# Side-chain changes in a nanobody modelled against aspartate 1-decarboxylase

The surface this nanobody covers on aspartate 1-decarboxylase from Planctomycetota is a patchwork of strands and loops. A polar, glycine-rich loop runs through it, accompanied by hydrophobic side chains and an acidic strand residue. All structures and effects on binding described here come from computation, not from experiment.

Target sequence: MHLRLLKSKLHKATVTETVLDYHGSVTIDEDLMEAVGLLASEVVTIANLSTGQRAETYVIRGQRGSGIIGLNGAVARLAEPGDRIIVFSYAFLTPDEVASHQPRVAILDEHNAVVERWEEPSVS

Starting nanobody: QVQLQESGGGLVQAGGSLRLSCAASGNTSSINFMGWYRQAPGKEREFVAGIAKTWINYADSVKGRFTISRDNAKNTVYLQMNSLKPEDTAVYYCAAHDIAEPKNYWGQGTQVTVSS

A model of the two together, with the target as the first chain:
């Protein structure tokens, strides 16, 4: 049996750019990827806090430290620059892995700086 | 391929100003971000300022003192550095992100030295 648990989350990320004429992806500042354990090519869900709309896409690396969060291709229609979004992914875990699992979450400010992070265990 | 050429570095007294320029040449049609980074001796390279189509961001240490701008006709970004401090002494690097490859490009760097 495998359970689907939160792995990584960037909460309240500000969309910095949209590029319609490119392959569907999300460009994420590499420091932000490392803060929550996201990998290049990892599939993530994008949820727009203003509209409630969701889509899946994959991560590409952005310039480290820049604060860039770019929506590319069809997902660019989900948001405008300045919109706040959630970027998150899941892990598939066996029951034995759940006890040691700690999802990595970062809360961002309007400039995409990390203002809070935590690793909340799935069990106490 | 994209080439980045920085200019405008030099020696300046504390409280002074400098303006850095970074000209991009080559196949620049897919560049979606340009910015400035700096590296002091013995330290890691750090972000200073960046500009995308409509997005501008600054490191906390330079907010209010540095201003990034862009001349799209010349494919050039500028960093206006005011109220310079000795801790701003570093090699300043221009960076660009090409979304089509995707790939990050770096210039060779320009030295900025702020004397007390």
């Amino acid at each position: 049996m495998h359970l689907r648990l939160l792995k990584s989350k960037l909460h309240k990320a500000t969309v910095t750019e949209t590029v319609l004429d490119y392959h569907g992806s999300v460009t994420i500042d590499e420091d932000l990827m490392e803060a929550v354990g996201l990998l290049a090519s990892e599939v993530v869900t994008i949820a727009n806090l203003s509209t409630g709309q969701r889509a899946e896409t994959y991560v590409i690396r952005g310039q480290r430290g820049s604060g860039i969060i770019g929506l590319n291709g069809a997902v660019a229609r989900l948001a405008e620059p300045g919109d706040r979004i959630i970027v998150f992914s899941y892990a598939f875990l066996t029951p034995d892995e759940v006890a040691s699992h700690q999802p990595r979450v970062a809360i961002l400010d309007e400039h995409n700086a990390v203002v809070e992070r935590w690793e909340e265990p799935s069990v106490s | 391929q994209v080439q980045l050429q920085e200019s405008g570095g030099g020696l300046v007294q504390a409280g002074g100003s400098l303006r850095l320029s970074c000209a991009a040449s080559g196949n620049t049609s897919s560049i979606n971000f340009m910015g400035w980074y700096r590296q002091a001796p013995g330290k890691e390279r750090e972000f200073v300022a960046g500009i995308a189509k409509t997005w501008i961001n600054y490191a906390d240490s330079v907010k209010g003192r540095f201003t990034i701008s862009r001349d799209n006709a010349k494919n050039t970004v500028y960093l206006q550095m005011n109220s310079l401090k000795p801790e701003d002494t570093a090699v300043y690097y221009c960076a660009a992100h090409d979304i089509a490859e995707p790939k990050n490009y770096w210039g060779q760097g320009t030295q900025v030295t702020v004397s007390s």

Numbering is sequential along each chain and follows no antibody scheme. The target loop from Gln63 to Ile68 meets the nanobody's framework residues Tyr37 and Phe47, as well as all three complementarity-determining regions (CDRs). CDR3 also reaches the target's Val19 and Tyr22, while CDR1 hydrogen-bonds to its Glu17. Every change is made in the nanobody, and each mutant is compared with its parent, the best design up to that point.

## T54Y and A95S

Thr54 in CDR2 only grazes the target's Thr16 and Pro81, and Ala95 in CDR3 has little contact with its Gln63. With both replaced, the modelled interaction gets stronger, and this mutant becomes the parent. Tyr54 rests against Pro81, a common pairing of aromatic and proline rings. Ser95 hydrogen-bonds to Gln63 as the backbone bond from the nanobody's Ala96 disappears, and its Trp55 gains contact with the target's Ile68. Either change could be responsible.

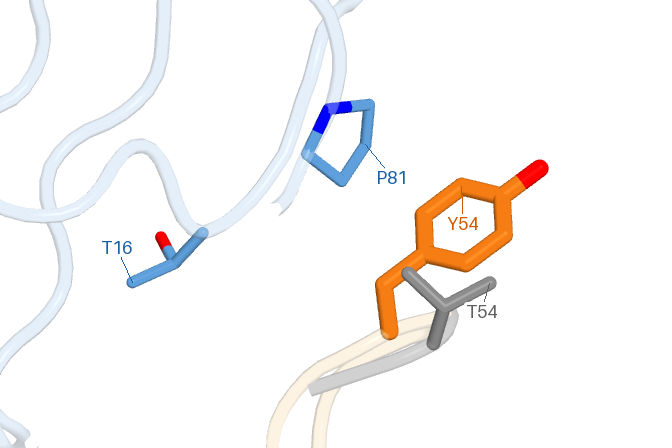
T54Y beside target Thr16 and Pro81, with the old side chain gray, the new one orange and the target's residues blue. In every panel, a dashed line is a polar contact in that particular model; the text goes by what most predictions agree on, which may be fewer bonds.

## F33A and Y54F

Phe33 in CDR1 lies against the target's Gln63, Ser66 and Ile68, and Tyr54 against its Pro81. The mutant scores far below the parent. Phe54 still meets Pro81, but Ala33 hardly reaches the loop, and the nanobody's Trp55 and Asn104 lose packing against Ile68 and Gln63, respectively. A cavity at position 33 is a plausible cause, though the missing tyrosine hydroxyl may contribute.

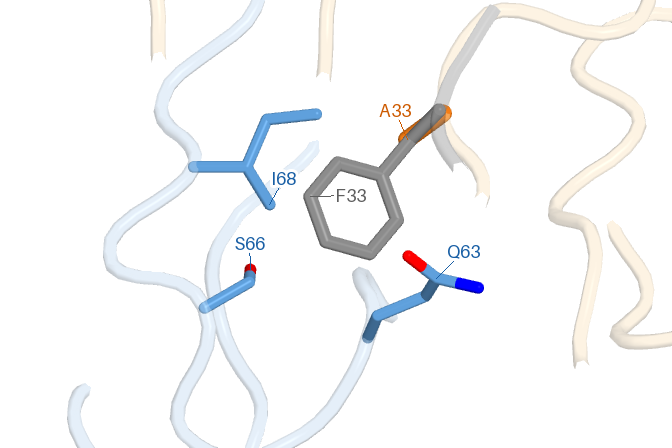
F33A with target Gln63, Ser66 and Ile68.

## F33L and P102A

Phe33, on the same target loop, now becomes leucine, while CDR3 gives up Pro102, which contacts the target's Ile60. The prediction puts this mutant about level with the parent, which is retained. Leu33 keeps Gln63 and Ile68 but not Ser66, Ala102 has no consistent partner, and Trp55 parts from Ile68. Leucine probably supplies enough hydrophobic bulk to stand in for the ring.

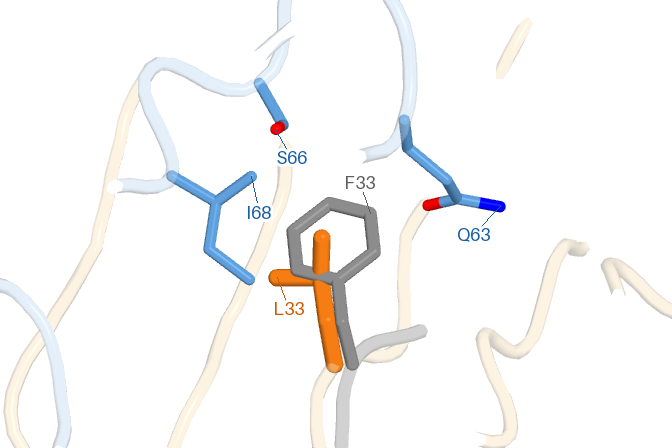
F33L with target Gln63, Ser66 and Ile68.

## I99L and P102A

Ile99 in CDR3 touches the target's Val19, Tyr22 and Asn72, with a backbone hydrogen bond to Tyr22, and Pro102 sits against Ile60. This pair of changes is superior by the score, and both are carried forward. Leu99 preserves the Val19 and Tyr22 interactions, while Ala102 merely brushes Tyr22. The contacts do not explain the gain, although leucine may fit better or the loop may relax without its proline.

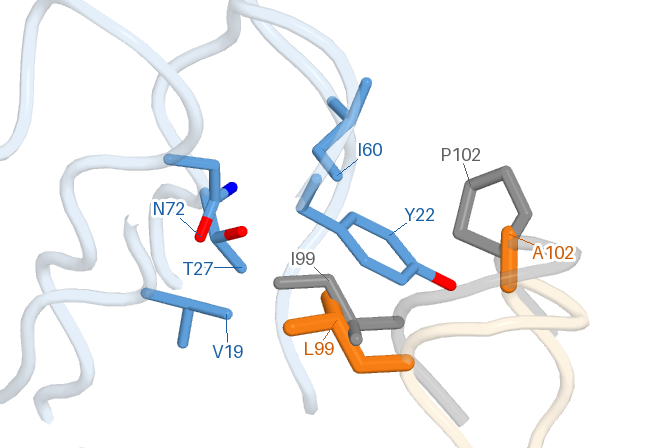
I99L and P102A with target Val19, Tyr22, Thr27, Ile60 and Asn72.

## N104W

Asn104 in CDR3 both lies against the target's Gln63 and hydrogen-bonds to it. With tryptophan here, the modelled interaction gets much weaker, and the parent stays. The indole touches Gly62 and Gln63, but the hydrogen bond is gone, as is the contact between Trp55 and target Ile68. A large ring seems poorly suited to this polar site.

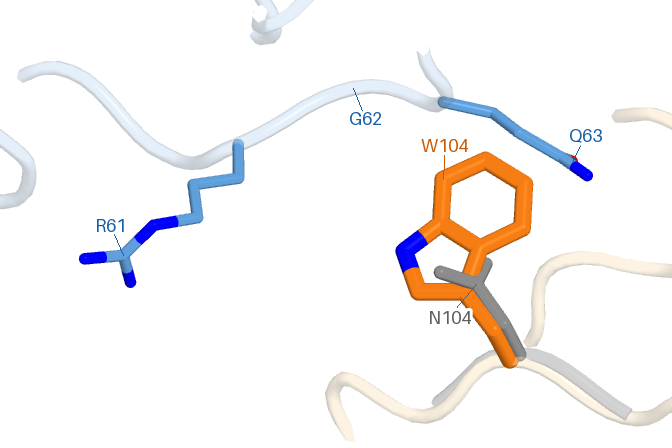
N104W with target Arg61, Gly62 and Gln63.

## W55S and A100W

Trp55 in CDR2 spans the target's Thr16, Gly67, Ile68, His111 and Asn112 and hydrogen-bonds to the backbone of Ser66. Ala100 in CDR3 only skims the target's Tyr22. The mutant comes out far behind in the prediction and is discarded. Its placement is too uncertain for contacts to be assigned. Serine cannot fill the space of an indole, but the added bulk at position 100 may also interfere.

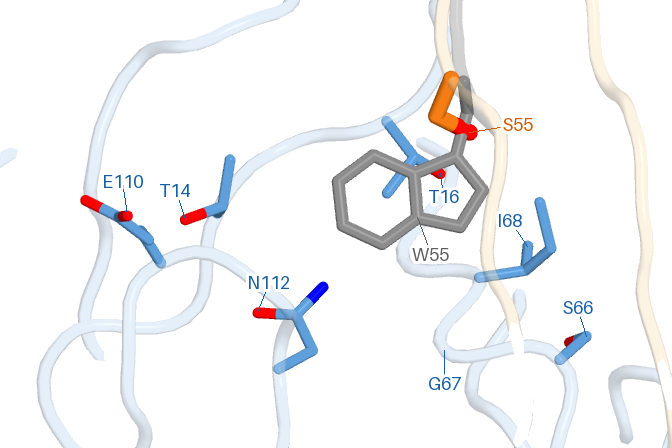
W55S, with the mutant laid onto the parent's pose, beside target Thr14, Thr16, Ser66, Gly67, Ile68, Glu110 and Asn112.

## W55V and N104Q

Valine replaces Trp55 and its broad contact across the target's loops, while glutamine lengthens Asn104, the hydrogen-bonding partner of target Gln63. The result is greatly inferior by the score, leaving the parent in place. Again no reliable binding geometry emerges. Valine is hydrophobic but lacks the indole's reach and hydrogen-bond donor, a likely liability that cannot be separated from the effect of Gln104.

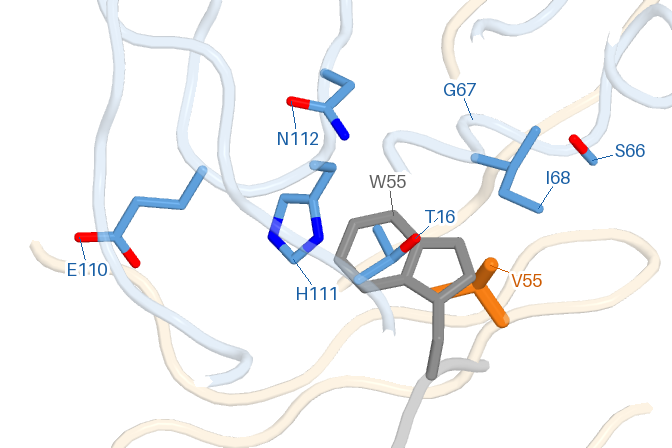
W55V with target Thr16, Ser66, Gly67, Ile68, Glu110, His111 and Asn112.

## Y54L

Tyr54, which rests on the target's Pro81, is changed alone. The leucine mutant scores well below the parent and is dropped. Leu54 still contacts Pro81, so simply touching the proline is insufficient. Trp55 loses target Ile68, but that also happens with F33L and P102A at no evident cost. The flat ring of tyrosine may offer a fit that a branched side chain cannot.

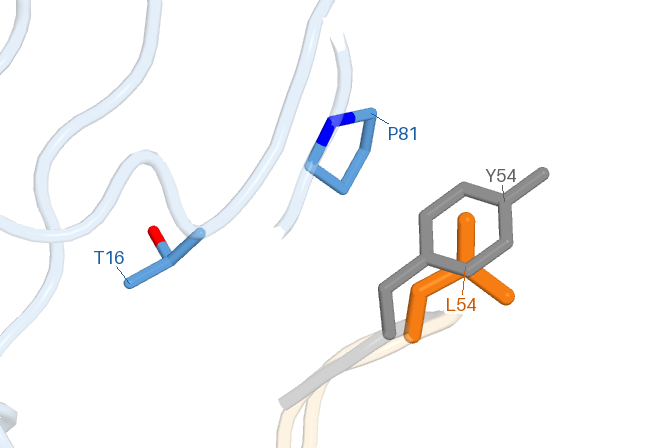
Y54L with target Thr16 and Pro81.

## W55N and L99S

Trp55 bridges the target's loops, and Leu99 sits against its Val19 and Tyr22. Making both small and polar leaves the modelled interaction far weaker, and neither change is kept. Asn55 only grazes Gly65, Gly67 and His111, while Ser99 lies by Glu17 instead. The nanobody's His97 picks up Glu17 and Ile68, and its Phe47 trades Ser66 for Arg64. This rearrangement suggests that the nanobody shifts once both hydrophobic supports are removed.

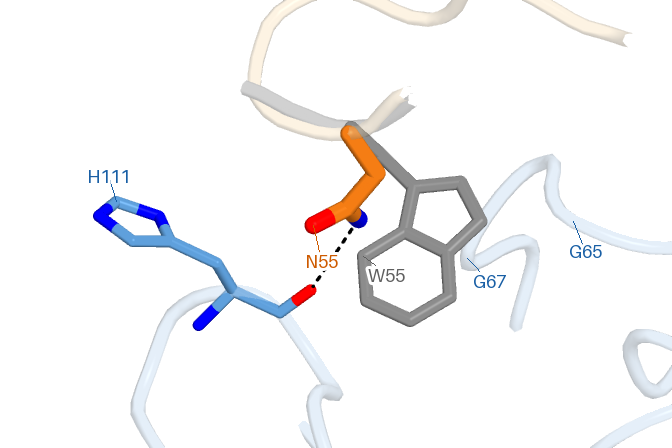
W55N, with the parent laid onto the new pose, beside target Gly65, Gly67 and His111.

## A100L

Ala100 makes only glancing contact with the target's Tyr22. With leucine in its place, the score is essentially unchanged, so the parent is kept. Leu100 does settle against Tyr22, but this extra contact apparently contributes little.

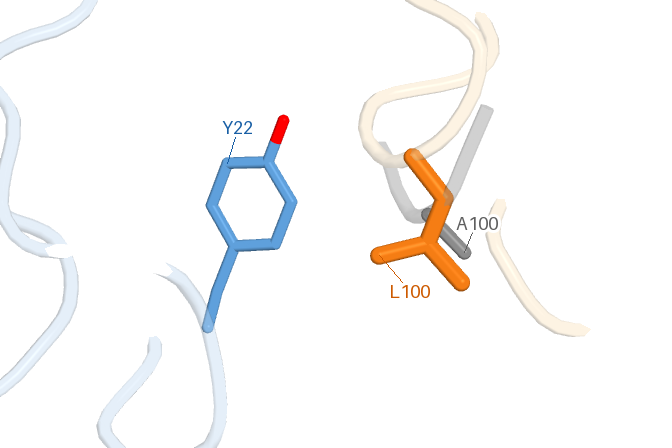
A100L with target Tyr22.

## S95V and L99I

Ser95 hydrogen-bonds to the target's Gln63, while Leu99 contacts Val19 and Tyr22 and bonds to the latter through its backbone. The mutant comes out behind in the prediction and is set aside. Val95 has no hydroxyl and finds no lasting contact, although the nanobody's His97 now bonds to Gln63. Ile99 keeps the packing but loses the backbone bond. Because isoleucine makes that bond in the starting design, its loss may reflect a wider adjustment of CDR3.

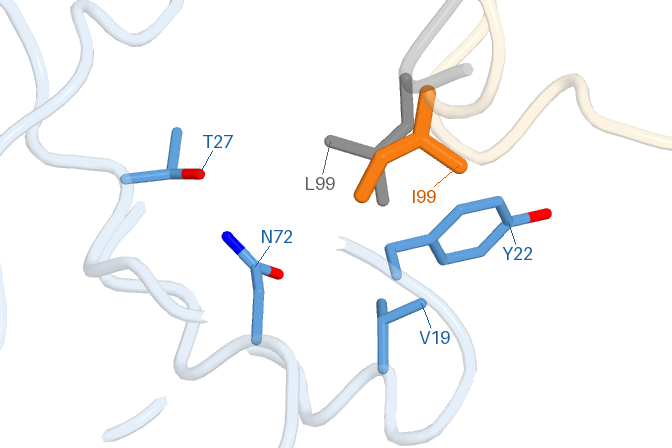
L99I with target Val19, Tyr22, Thr27 and Asn72.

## L99K and N104Q

Here lysine replaces Leu99 beside the target's Val19 and Tyr22, and glutamine replaces Asn104 beside its Gln63. By the score, the mutant is far inferior, and the parent stands. Lys99 forms a salt bridge with Glu17, hydrogen-bonds to Asn72 and still touches Tyr22, but gives up Val19 and the backbone bond. Gln104 touches Gln63 without bonding to it, and Trp55 loses Ile68. The new polar interactions apparently fail to repay these combined losses.

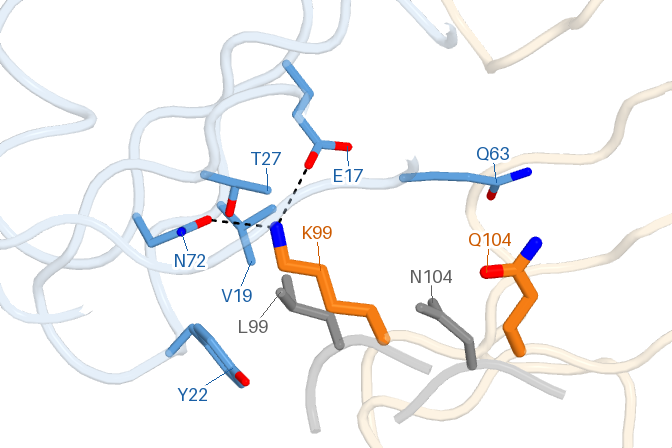
L99K and N104Q with target Glu17, Val19, Tyr22, Thr27, Gln63 and Asn72.

## L99P and A100G

Leu99 engages the target's Val19 and Tyr22, with Ala100 just within reach of Tyr22. After both changes the modelled interaction gets weaker, and the mutant is not retained. Pro99 touches Tyr22 but loses Val19 and the backbone bond, while Gly100 brushes Tyr22 and His23. Proline has no backbone NH and glycine adds flexibility, so either could disturb the loop.

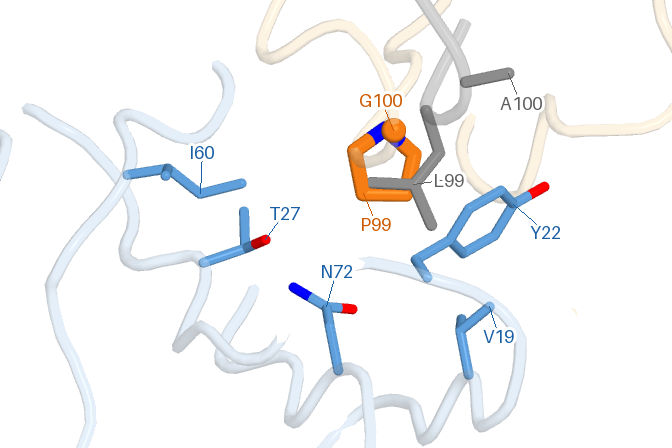
L99P and A100G with target Val19, Tyr22, Thr27, Ile60 and Asn72.

## F33G and S95N

Phe33 covers the target's Gln63, Ser66 and Ile68, and Ser95 hydrogen-bonds to the same Gln63. The double mutant scores far below the parent, which remains in use. The model cannot place it with confidence. Removing the side chain at position 33 probably leaves a void, and the larger Asn95 may compound the problem.

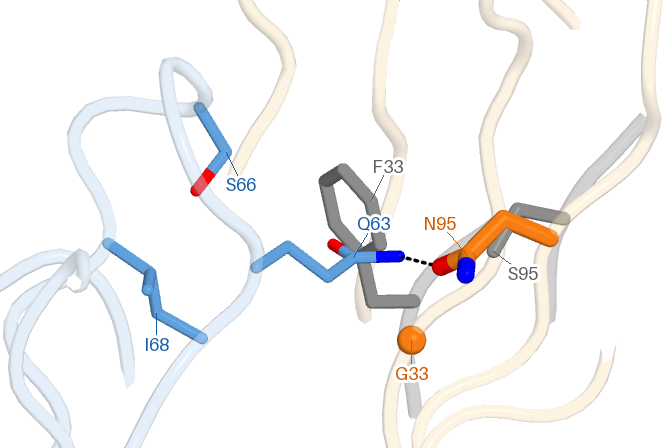
F33G and S95N with target Gln63, Ser66 and Ile68.

## H97Y

His97 in CDR3 makes only marginal contact with the target's Gln63. The tyrosine mutant comes out ahead in the prediction and becomes the parent. Tyr97 lies against Thr27, Gly62 and Gln63 and hydrogen-bonds to the backbone of Arg61, so its longer side chain appears to fill an underused site. Target Glu17 also changes partners, releasing the nanobody's Asn32 in favor of contact with Ala52 and backbone hydrogen bonds from Lys53 and Tyr54.

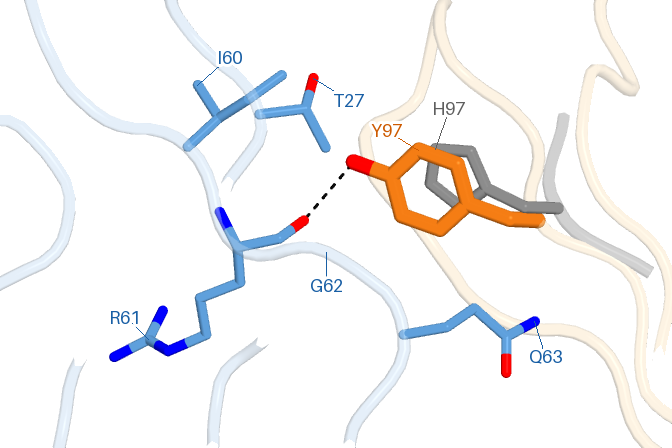
H97Y with target Thr27, Ile60, Arg61, Gly62 and Gln63.

## F33L and N104D

Phe33 still meets the target's Gln63, Ser66 and Ile68, whereas Asn104 now touches Gln63 without a hydrogen bond. This mutant is inferior by the score and is not adopted. Asp104 restores a bond to Gln63, but Leu33 loses Ser66, Tyr54 its bond to Glu17, and Trp55 its contact with Ile68. Since leucine appears tolerated in an earlier parent, the new charge is a suspect, although F33L may cost more in this background.

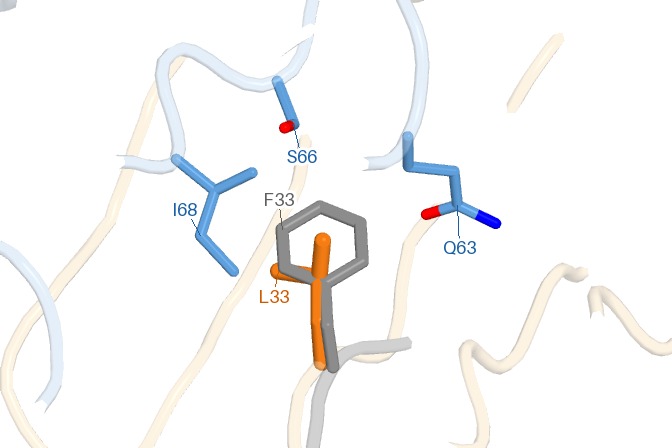
F33L with target Gln63, Ser66 and Ile68.

## What the predictions favor

The best design combines T54Y, A95S, H97Y, I99L and P102A. It scores far above the starting nanobody, and its interface is predicted with confidence.

Final nanobody: QVQLQESGGGLVQAGGSLRLSCAASGNTSSINFMGWYRQAPGKEREFVAGIAKYWINYADSVKGRFTISRDNAKNTVYLQMNSLKPEDTAVYYCSAYDLAEAKNYWGQGTQVTVSS

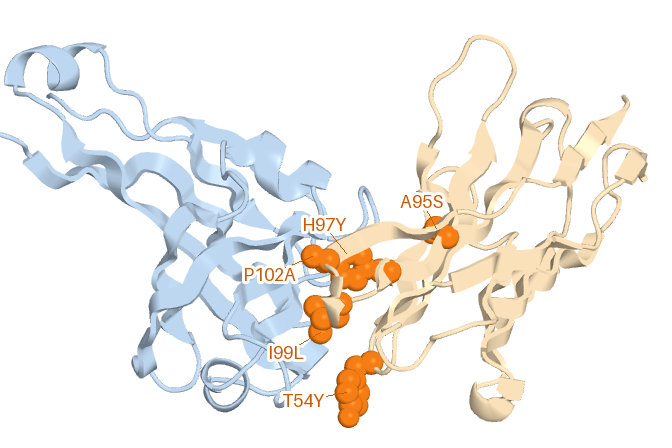
The final complex, with the target pale blue, the nanobody pale orange and side chains that differ from the start as orange spheres.

The predictions favor a binder that surrounds the target's Gln63–Ile68 loop with large hydrophobic side chains and well-placed hydrogen bonds. On the nanobody, this means phenylalanine, or possibly leucine, at position 33, and tryptophan at 55 to bridge toward the target's His111 and Asn112. Tyrosine is preferred at 54, against target Pro81, and at 97, where it reaches the Arg61 backbone. Tyr37, Phe47 and Asn57 also hold the loop, but their replacement is untested.

Beside target Gln63, the favored residues are small, neutral and polar: Ser95 and Asn104. Target Val19 and Tyr22 suit an aliphatic residue at position 99, preferably leucine, with its backbone free to hydrogen-bond. Position 100 accepts alanine or leucine, and proline at 102 appears dispensable.

The changes to avoid are leucine at 54 and tryptophan at 104, each sharply unfavorable alone in the model. On the less direct evidence of paired changes, the predictions also disfavor small residues at 33 or 55, and serine, lysine or proline at 99, even when the lysine forms a salt bridge with target Glu17.